Q: An arginine on one of the target's helices sits beside a patch of strand and loop residues. What is this protein, and what binder faces it?

A: The target is a DUF427 domain-containing protein from Methylobacteriaceae, possibly one domain of it, and the binder is a nanobody. All structures and binding outcomes here come from computation, not measurement.

Q: The target sequence is MAADGRTLKVVHRASGTVLAEGPTGWGMTRFDGGIYIRRRHLVGGTFSVGIVPGLCVYKGFYLSLDYTPPDGPVERALGWIYVVPNPLLPFIWYRVAVPKDHPALDCIA

The starting nanobody is QVQLVESGGGLVQAGGSLRLSCAASGRTSTLPNMGWFRQAQGKEREFVATITLSNGNTYYTNSVKGRFTISRDDATNTVYLQMNSLKPEDTAIYYCAALVVDYGELAIIEELYDYWGQGTQVTVSS

Backbone model:
């Protein structure tokens, strides 16, 4: 995976909030249809654990995440977080992840 | 990068009270959970109390319910632990901790906490 150091921004379309911003690579990792975000790069709004757990045989056990922008309604199940992760995938461990092409999000490199 | 600084620890007689404070500073202005853990000498660190920013919900370990109260000043990103009716068993180093994801009831799980203070000693004499 080529890490060019460019800043990746994830924007919540409806509110205009930049929910995450950081360097492409270890900080903001594109993997398997998702963007895995180090906690230090979460900058706007709040992710909250939803009630729906899930299992990916390859990546591990995860919880769904709802997203609340600072000035808007909750986006249910916008992301996920692996809490019992595959130990061979260190870049997903306890990271907030969002889909790279969800209708509620703009991913700007 | 969030920095947590505890204060308010000390020596107090059994039955007495102390108020701990924890101030958060850094780039993140809002932390969804802030809480307290403690570690007695020779024991593992244990959950004491946490407060959720978004709705003010509080969670306490059973041994402190009714005696300890956690509260928060959102304007200053400061969390407080009011400790009443202190017992010698409450003697420990008290650590402030913070989360960047709102885990709800799972905020009792130490491994989920992102940021930790240096700790403040509370000693309760008999």
């Amino acid at each position: 995976m080529a890490a060019d150091g460019r800043t990746l921004k994830v924007v919540h379309r409806a509110s205009g909030t930049v929910l995450a911003e950081g360097p492409t690579g270890w900080g903001m990792t594109r993997f398997d249809g998702g963007i895995y975000i180090r906690r230090r790069h979460l900058v706007g709004g709040t992710f909250s654990v939803g009630i729906v757990p899930g299992l990916c045989v390859y990546k591990g056990f995860y919880l769904s995440l709802d997203y609340t922008p600072p000035d808007g309604p909750v986006e249910r199940a916008l992301g996920w977080i692996y809490v019992v992760p595959n130990p061979l995938l260190p870049f997903i461990w306890y990271r907030v992840a969002v889909p790279k092409d969800h209708p509620a999000l703009d991913c700007i490199a | 990068q969030v920095q947590l600084v505890e204060s308010g620890g000390g020596l107090v007689q059994a039955g007495g009270s102390l108020r701990l404070s924890c101030a958060a500073s850094g780039r993140t202005s809002t932390l969804p959970n802030m809480g307290w853990f403690r570690q007695a000498q020779g024991k593992e660190r244990e959950f004491v109390a946490t407060i959720t920013l978004s709705n003010g919900n509080t969670y306490y370990t059973n041994s402190v319910k009714g005696r300890f109260t956690i509260s928060r000043d959102d304007a200053t990103n400061t969390v407080y632990l009011q400790m009443n009716s202190l017992k010698p068993e409450d003697t420990a180093i008290y650590y402030c901790a913070a989360l960047v994801v709102d885990y709800g009831e799972l905020a009792i799980i130490e491994e989920l906490y992102d940021y930790w203070g240096q700790g403040t000693q509370v000693t309760v004499s008999s």

How do they meet?

A: Mostly through the binder's CDR3 loop, with both chains numbered sequentially. Binder Asp102 pairs its backbone with target Phe47 and Val49, and binder Asp114 forms a salt bridge with that arginine, Arg39.

Q: The first step changes tyrosine 115 to histidine in CDR3. What happens?

A: Predicted binding is about the same, so the starting sequence remains the working design. Tyr115 only grazes target Arg40, and histidine makes no lasting contact, so little seems to be lost.

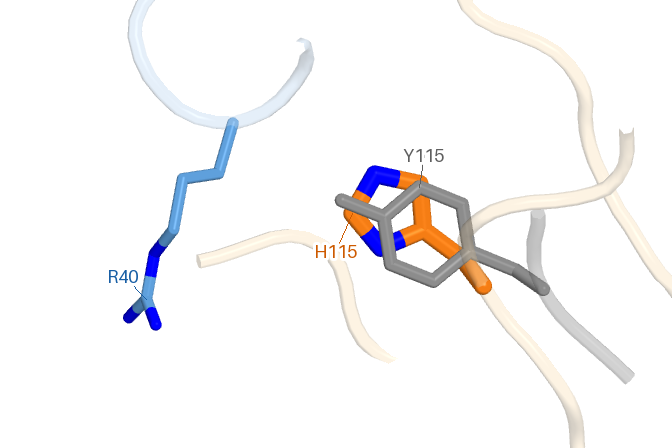
Tyrosine 115 to histidine near target Arg40, with the old side chain gray, the new one orange and target residues blue. Throughout, dashed lines are the polar contacts of just the one model drawn; the description keeps to bonds found in a majority of the models.

Q: What about leucine 99 to alanine with leucine 112 to phenylalanine, both in CDR3?

A: Computed binding goes up, and both edits are kept. Position 99 has no stable contact either way. Leu112 rested on target Tyr94, while the larger Phe112 also reaches Val83 and hydrogen-bonds to Arg39 through backbone. Binder Tyr103 gains a hydrogen bond to Arg39 too. Fuller hydrophobic packing may help, though this step cannot separate the edits.

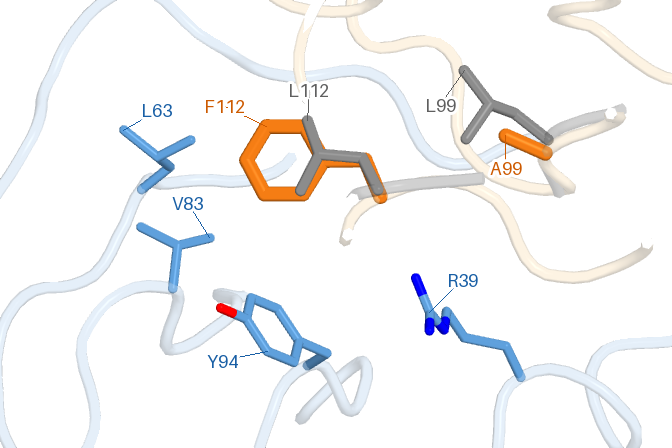
Leucine 112 to phenylalanine and leucine 99 to alanine, with target Arg39, Leu63, Val83 and Tyr94.

Q: And valine 100 to isoleucine, in the same loop?

A: The prediction hardly moves, and valine stays. Isoleucine keeps the contact with target Arg39 and adds Leu42, without evident benefit.

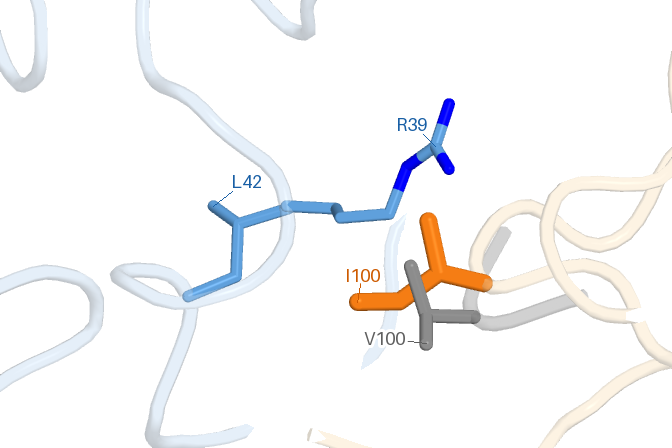
Valine 100 to isoleucine, with target Arg39 and Leu42.

Q: How does aspartate 102 to isoleucine fare?

A: It comes out level in the prediction and is not adopted. The backbone bonds to target Phe47 and Val49 survive, as does the contact with Ser48. Isoleucine adds Thr46, but binder Tyr103 and Phe112 lose their hydrogen bonds to Arg39, and Tyr103 leaves Ile81. Gains and losses may cancel.

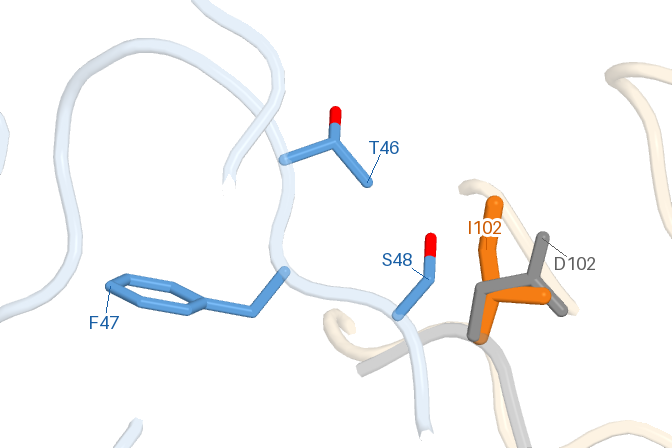
Aspartate 102 to isoleucine, with target Thr46, Phe47 and Ser48.

Q: What comes of tyrosine 103 to aspartate plus phenylalanine 112 to threonine?

A: Computed binding holds steady, and neither edit is kept. Asp103 gives up target Val49 and Ile81 for a salt bridge with Arg39, while binder Asp114 loses its own. Thr112 retains Tyr94 but not Val83. Binder Leu106 and Ile109 move onto Val83 and Tyr94, perhaps compensating.

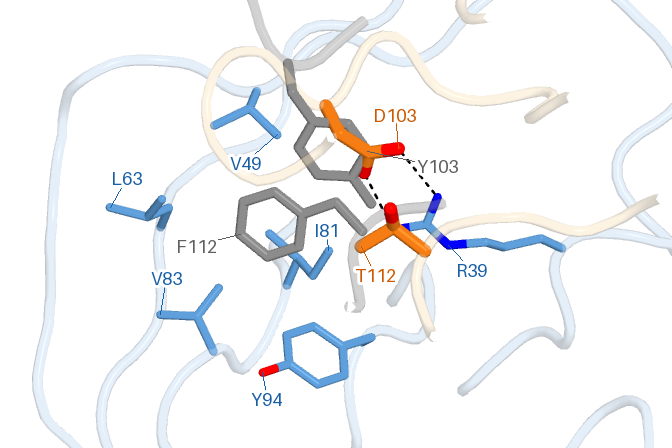
Tyrosine 103 to aspartate and phenylalanine 112 to threonine, with target Arg39, Val49, Ile81, Val83 and Tyr94.

Q: Suppose the edit is tyrosine 103 to methionine?

A: The modelled interface improves, and Met103 joins the working design. It loses tyrosine's hydrogen bond to target Arg39 but still lies against Val49 and Ile81, which may suit a flexible, nonpolar chain. Elsewhere in the binder, Val101 now touches Arg39 and Asp114 gains a backbone bond to Arg40, while Phe112 loses its bond to Arg39.

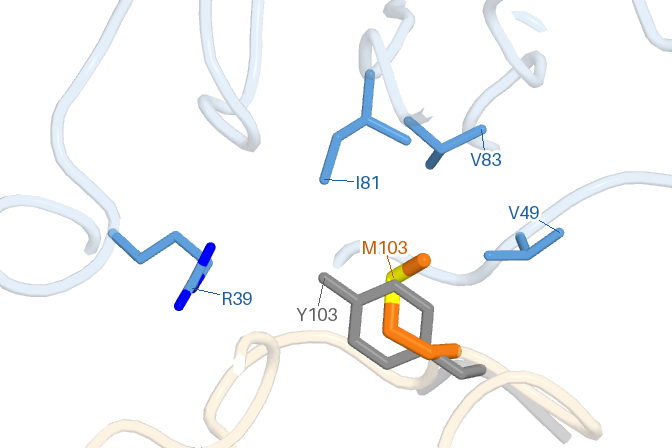
Tyrosine 103 to methionine, with target Arg39, Val49, Ile81 and Val83.

Q: Over in CDR1, what does proline 32 to tyrosine do?

A: Predicted binding is stronger, so Tyr32 is carried forward. Both residues touch target Thr46, though tyrosine offers a broader surface. Binder Val100 shifts from Arg39 to Leu42, and Asp102 gains a hydrogen bond to Ser48, so part of the benefit may lie in how CDR3 settles.

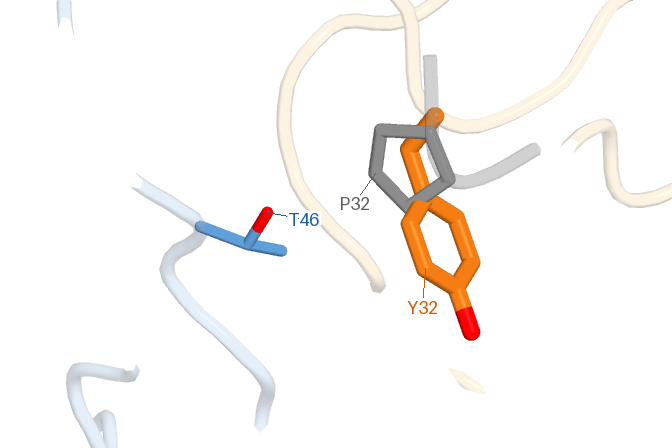
Proline 32 to tyrosine, with target Thr46.

Q: What about arginine 27 to tyrosine in CDR1, together with phenylalanine 112 to tyrosine?

A: The pair comes out far behind in the prediction and is dropped. Arg27 only brushed target Val43, whereas Phe112 lay against Ile81, Val83 and Tyr94. The variant cannot be placed reliably. An added hydroxyl might suit that hydrophobic patch poorly, but either edit could be responsible.

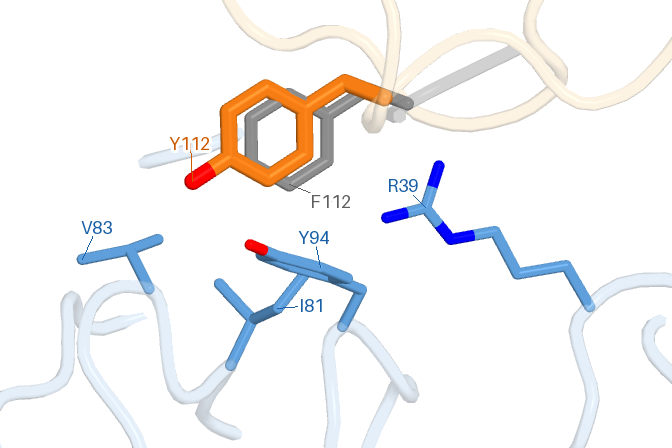
Phenylalanine 112 to tyrosine, with target Arg39, Ile81, Val83 and Tyr94.

Q: And glutamate 105 to proline in CDR3?

A: The modelled interface is about as good as before, and glutamate stays. Neither residue holds a contact with the target, although binder Phe112 slips off Ile81.

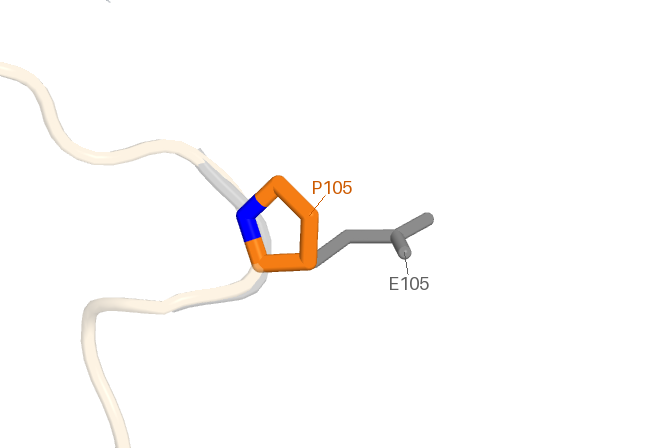
Glutamate 105 to proline, with no target residue close enough to draw.

Q: What follows from tyrosine 115 to lysine?

A: Computed binding goes down sharply, so the edit is rejected. In the working design Tyr115 now rests against target Arg40, and the lysine variant has no dependable pose. Replacing a ring with a positive charge beside arginine is plausibly unfavorable.

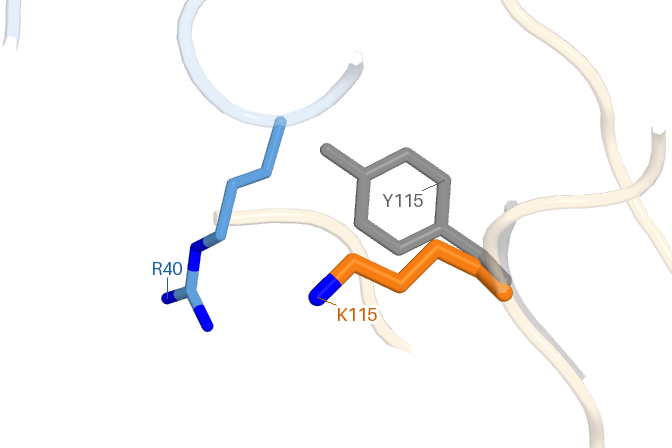
Tyrosine 115 to lysine, with target Arg40.

Q: How about aspartate 114 to glycine?

A: The modelled interface deteriorates badly, with no trustworthy placement, and Asp114 stays. It supplies a salt bridge and packing to target Arg39, plus a backbone bond to Arg40. Glycine removes the charge and may also loosen the loop.

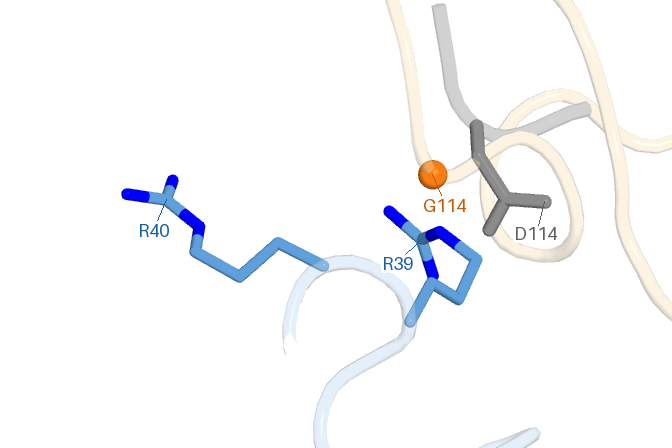
Aspartate 114 to glycine, with target Arg39 and Arg40.

Q: What does tyrosine 115 to threonine give?

A: Predicted binding is much weaker, and tyrosine is retained. Threonine loses target Arg40, binder Asp114 loses its backbone bond there, and Val100 swings from Leu42 back to Arg39. A flat ring may matter here, which would fit histidine being tolerated, albeit in the starting design.

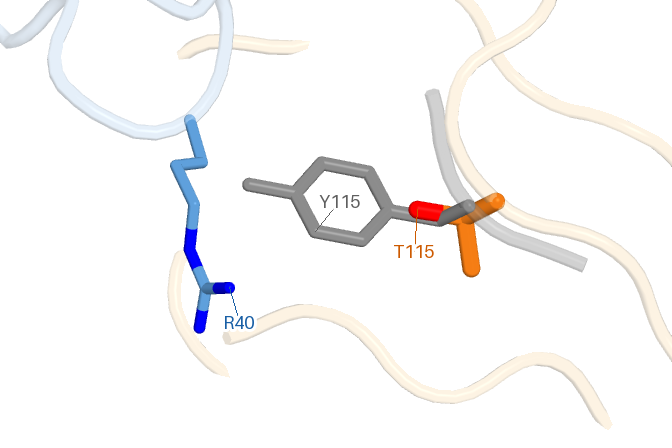
Tyrosine 115 to threonine, with target Arg40.

Q: And phenylalanine 112 to glutamine?

A: It comes out behind in the prediction and is set aside. Glutamine makes a backbone bond to target Arg39 but gives up Ile81, Val83 and Tyr94, probably a poor trade. Binder Glu111 also loses its backbone bond to Arg39, and Val100 leaves Leu42 for Arg39.

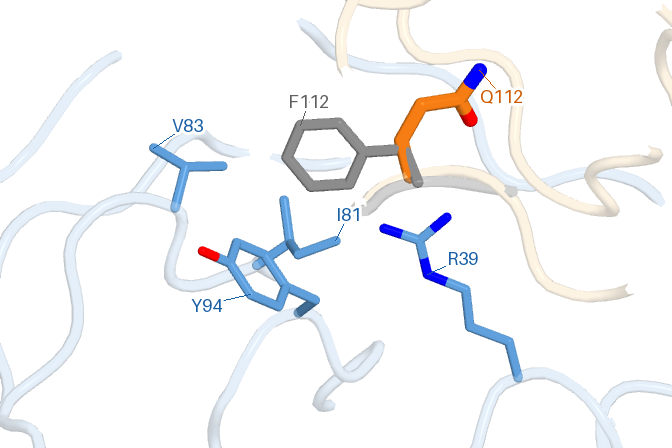
Phenylalanine 112 to glutamine, with target Arg39, Ile81, Val83 and Tyr94.

Q: What happens with leucine 106 to isoleucine in CDR3?

A: Computed binding goes down steeply, so leucine remains. Both residues just skim target Leu63, and the contacts do not explain the drop.

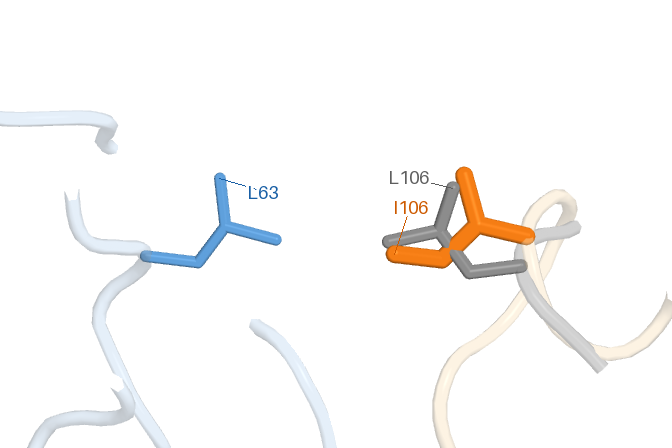
Leucine 106 to isoleucine, with target Leu63.

Q: How do aspartate 102 to asparagine and phenylalanine 112 to leucine fare together?

A: Predicted binding is far weaker, the pose is uncertain, and both are discarded. Asp102 had hydrogen-bonded to target Phe47, Ser48 and Val49, while Phe112 covered the hydrophobic patch. This step cannot divide the loss between them.

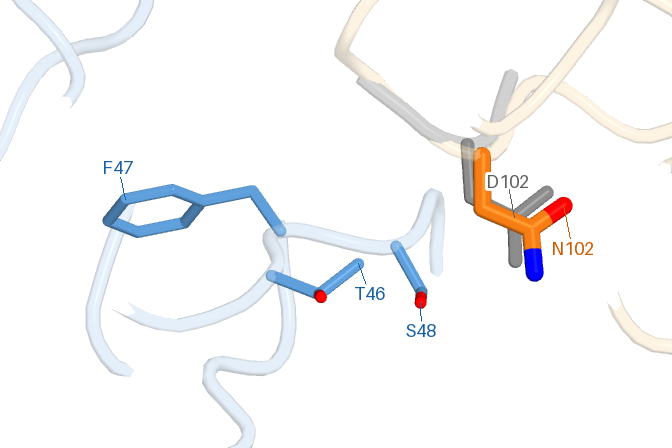
Aspartate 102 to asparagine, with target Thr46, Phe47 and Ser48.

Q: And phenylalanine 112 to leucine alone?

A: The modelled interface deteriorates severely, again without a reliable pose, so Phe112 stays. This edit is enough for a large loss, leaving asparagine's effect unknown. Leucine reached only target Tyr94 in the starting design, and may be unable to span Ile81 and Val83 as well.

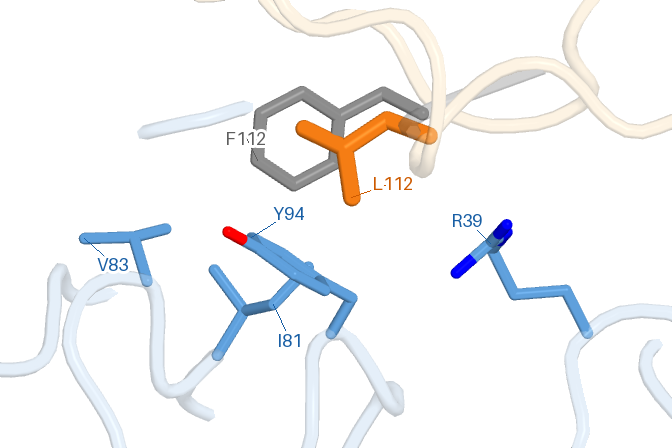
Phenylalanine 112 to leucine, with target Arg39, Ile81, Val83 and Tyr94.

Q: What about methionine 103 to leucine with tyrosine 115 to leucine?

A: They come out far behind in the prediction, and neither is kept. Met103 touched target Ile81 and Tyr115 touched Arg40, but the variant's position is unclear. Losing the ring at 115 fits the earlier pattern, though neither edit is isolated.

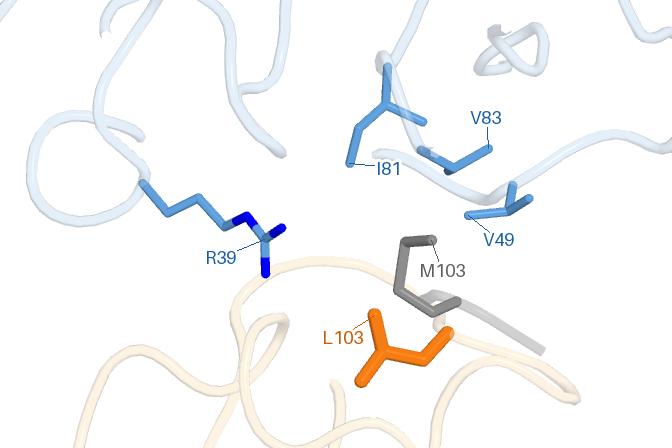
Methionine 103 to leucine, with target Arg39, Val49, Ile81 and Val83.

Q: Which design is best overall?

A: The one combining proline 32 to tyrosine, leucine 99 to alanine, tyrosine 103 to methionine and leucine 112 to phenylalanine. Its predicted binding is much stronger than at the start, with moderate confidence in the modelled interface.

Its sequence is QVQLVESGGGLVQAGGSLRLSCAASGRTSTLYNMGWFRQAQGKEREFVATITLSNGNTYYTNSVKGRFTISRDDATNTVYLQMNSLKPEDTAIYYCAAAVVDMGELAIIEEFYDYWGQGTQVTVSS

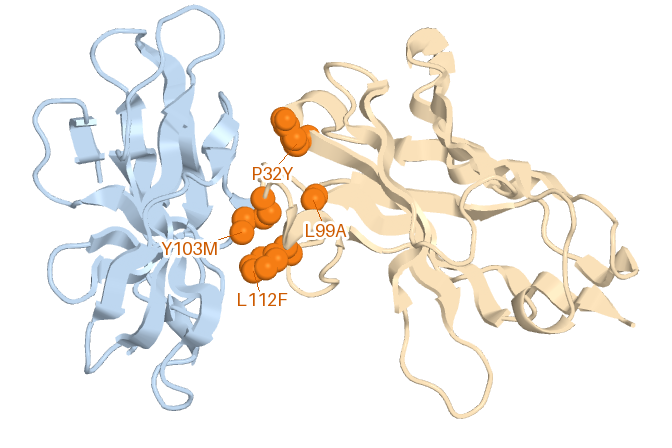
The final complex, with the target pale blue, the binder pale orange and the changed side chains as orange spheres.

Q: What does this target want from a binder?

A: The predictions favor an acidic residue at binder position 114 against target Arg39, and a ring such as Tyr115 against Arg40. They favor Phe112 across target Ile81, Val83 and Tyr94, flexible nonpolar Met103 on Ile81, and Tyr32 on Thr46. Binder position 102 pairs its backbone with target Phe47 and Val49, whether aspartate or isoleucine, while binder Val100 and Val101 add nonpolar packing on Leu42 and Phe47.

In this design, the predictions argue against glycine at binder position 114, lysine or threonine at 115, leucine or glutamine at 112, and isoleucine at 106.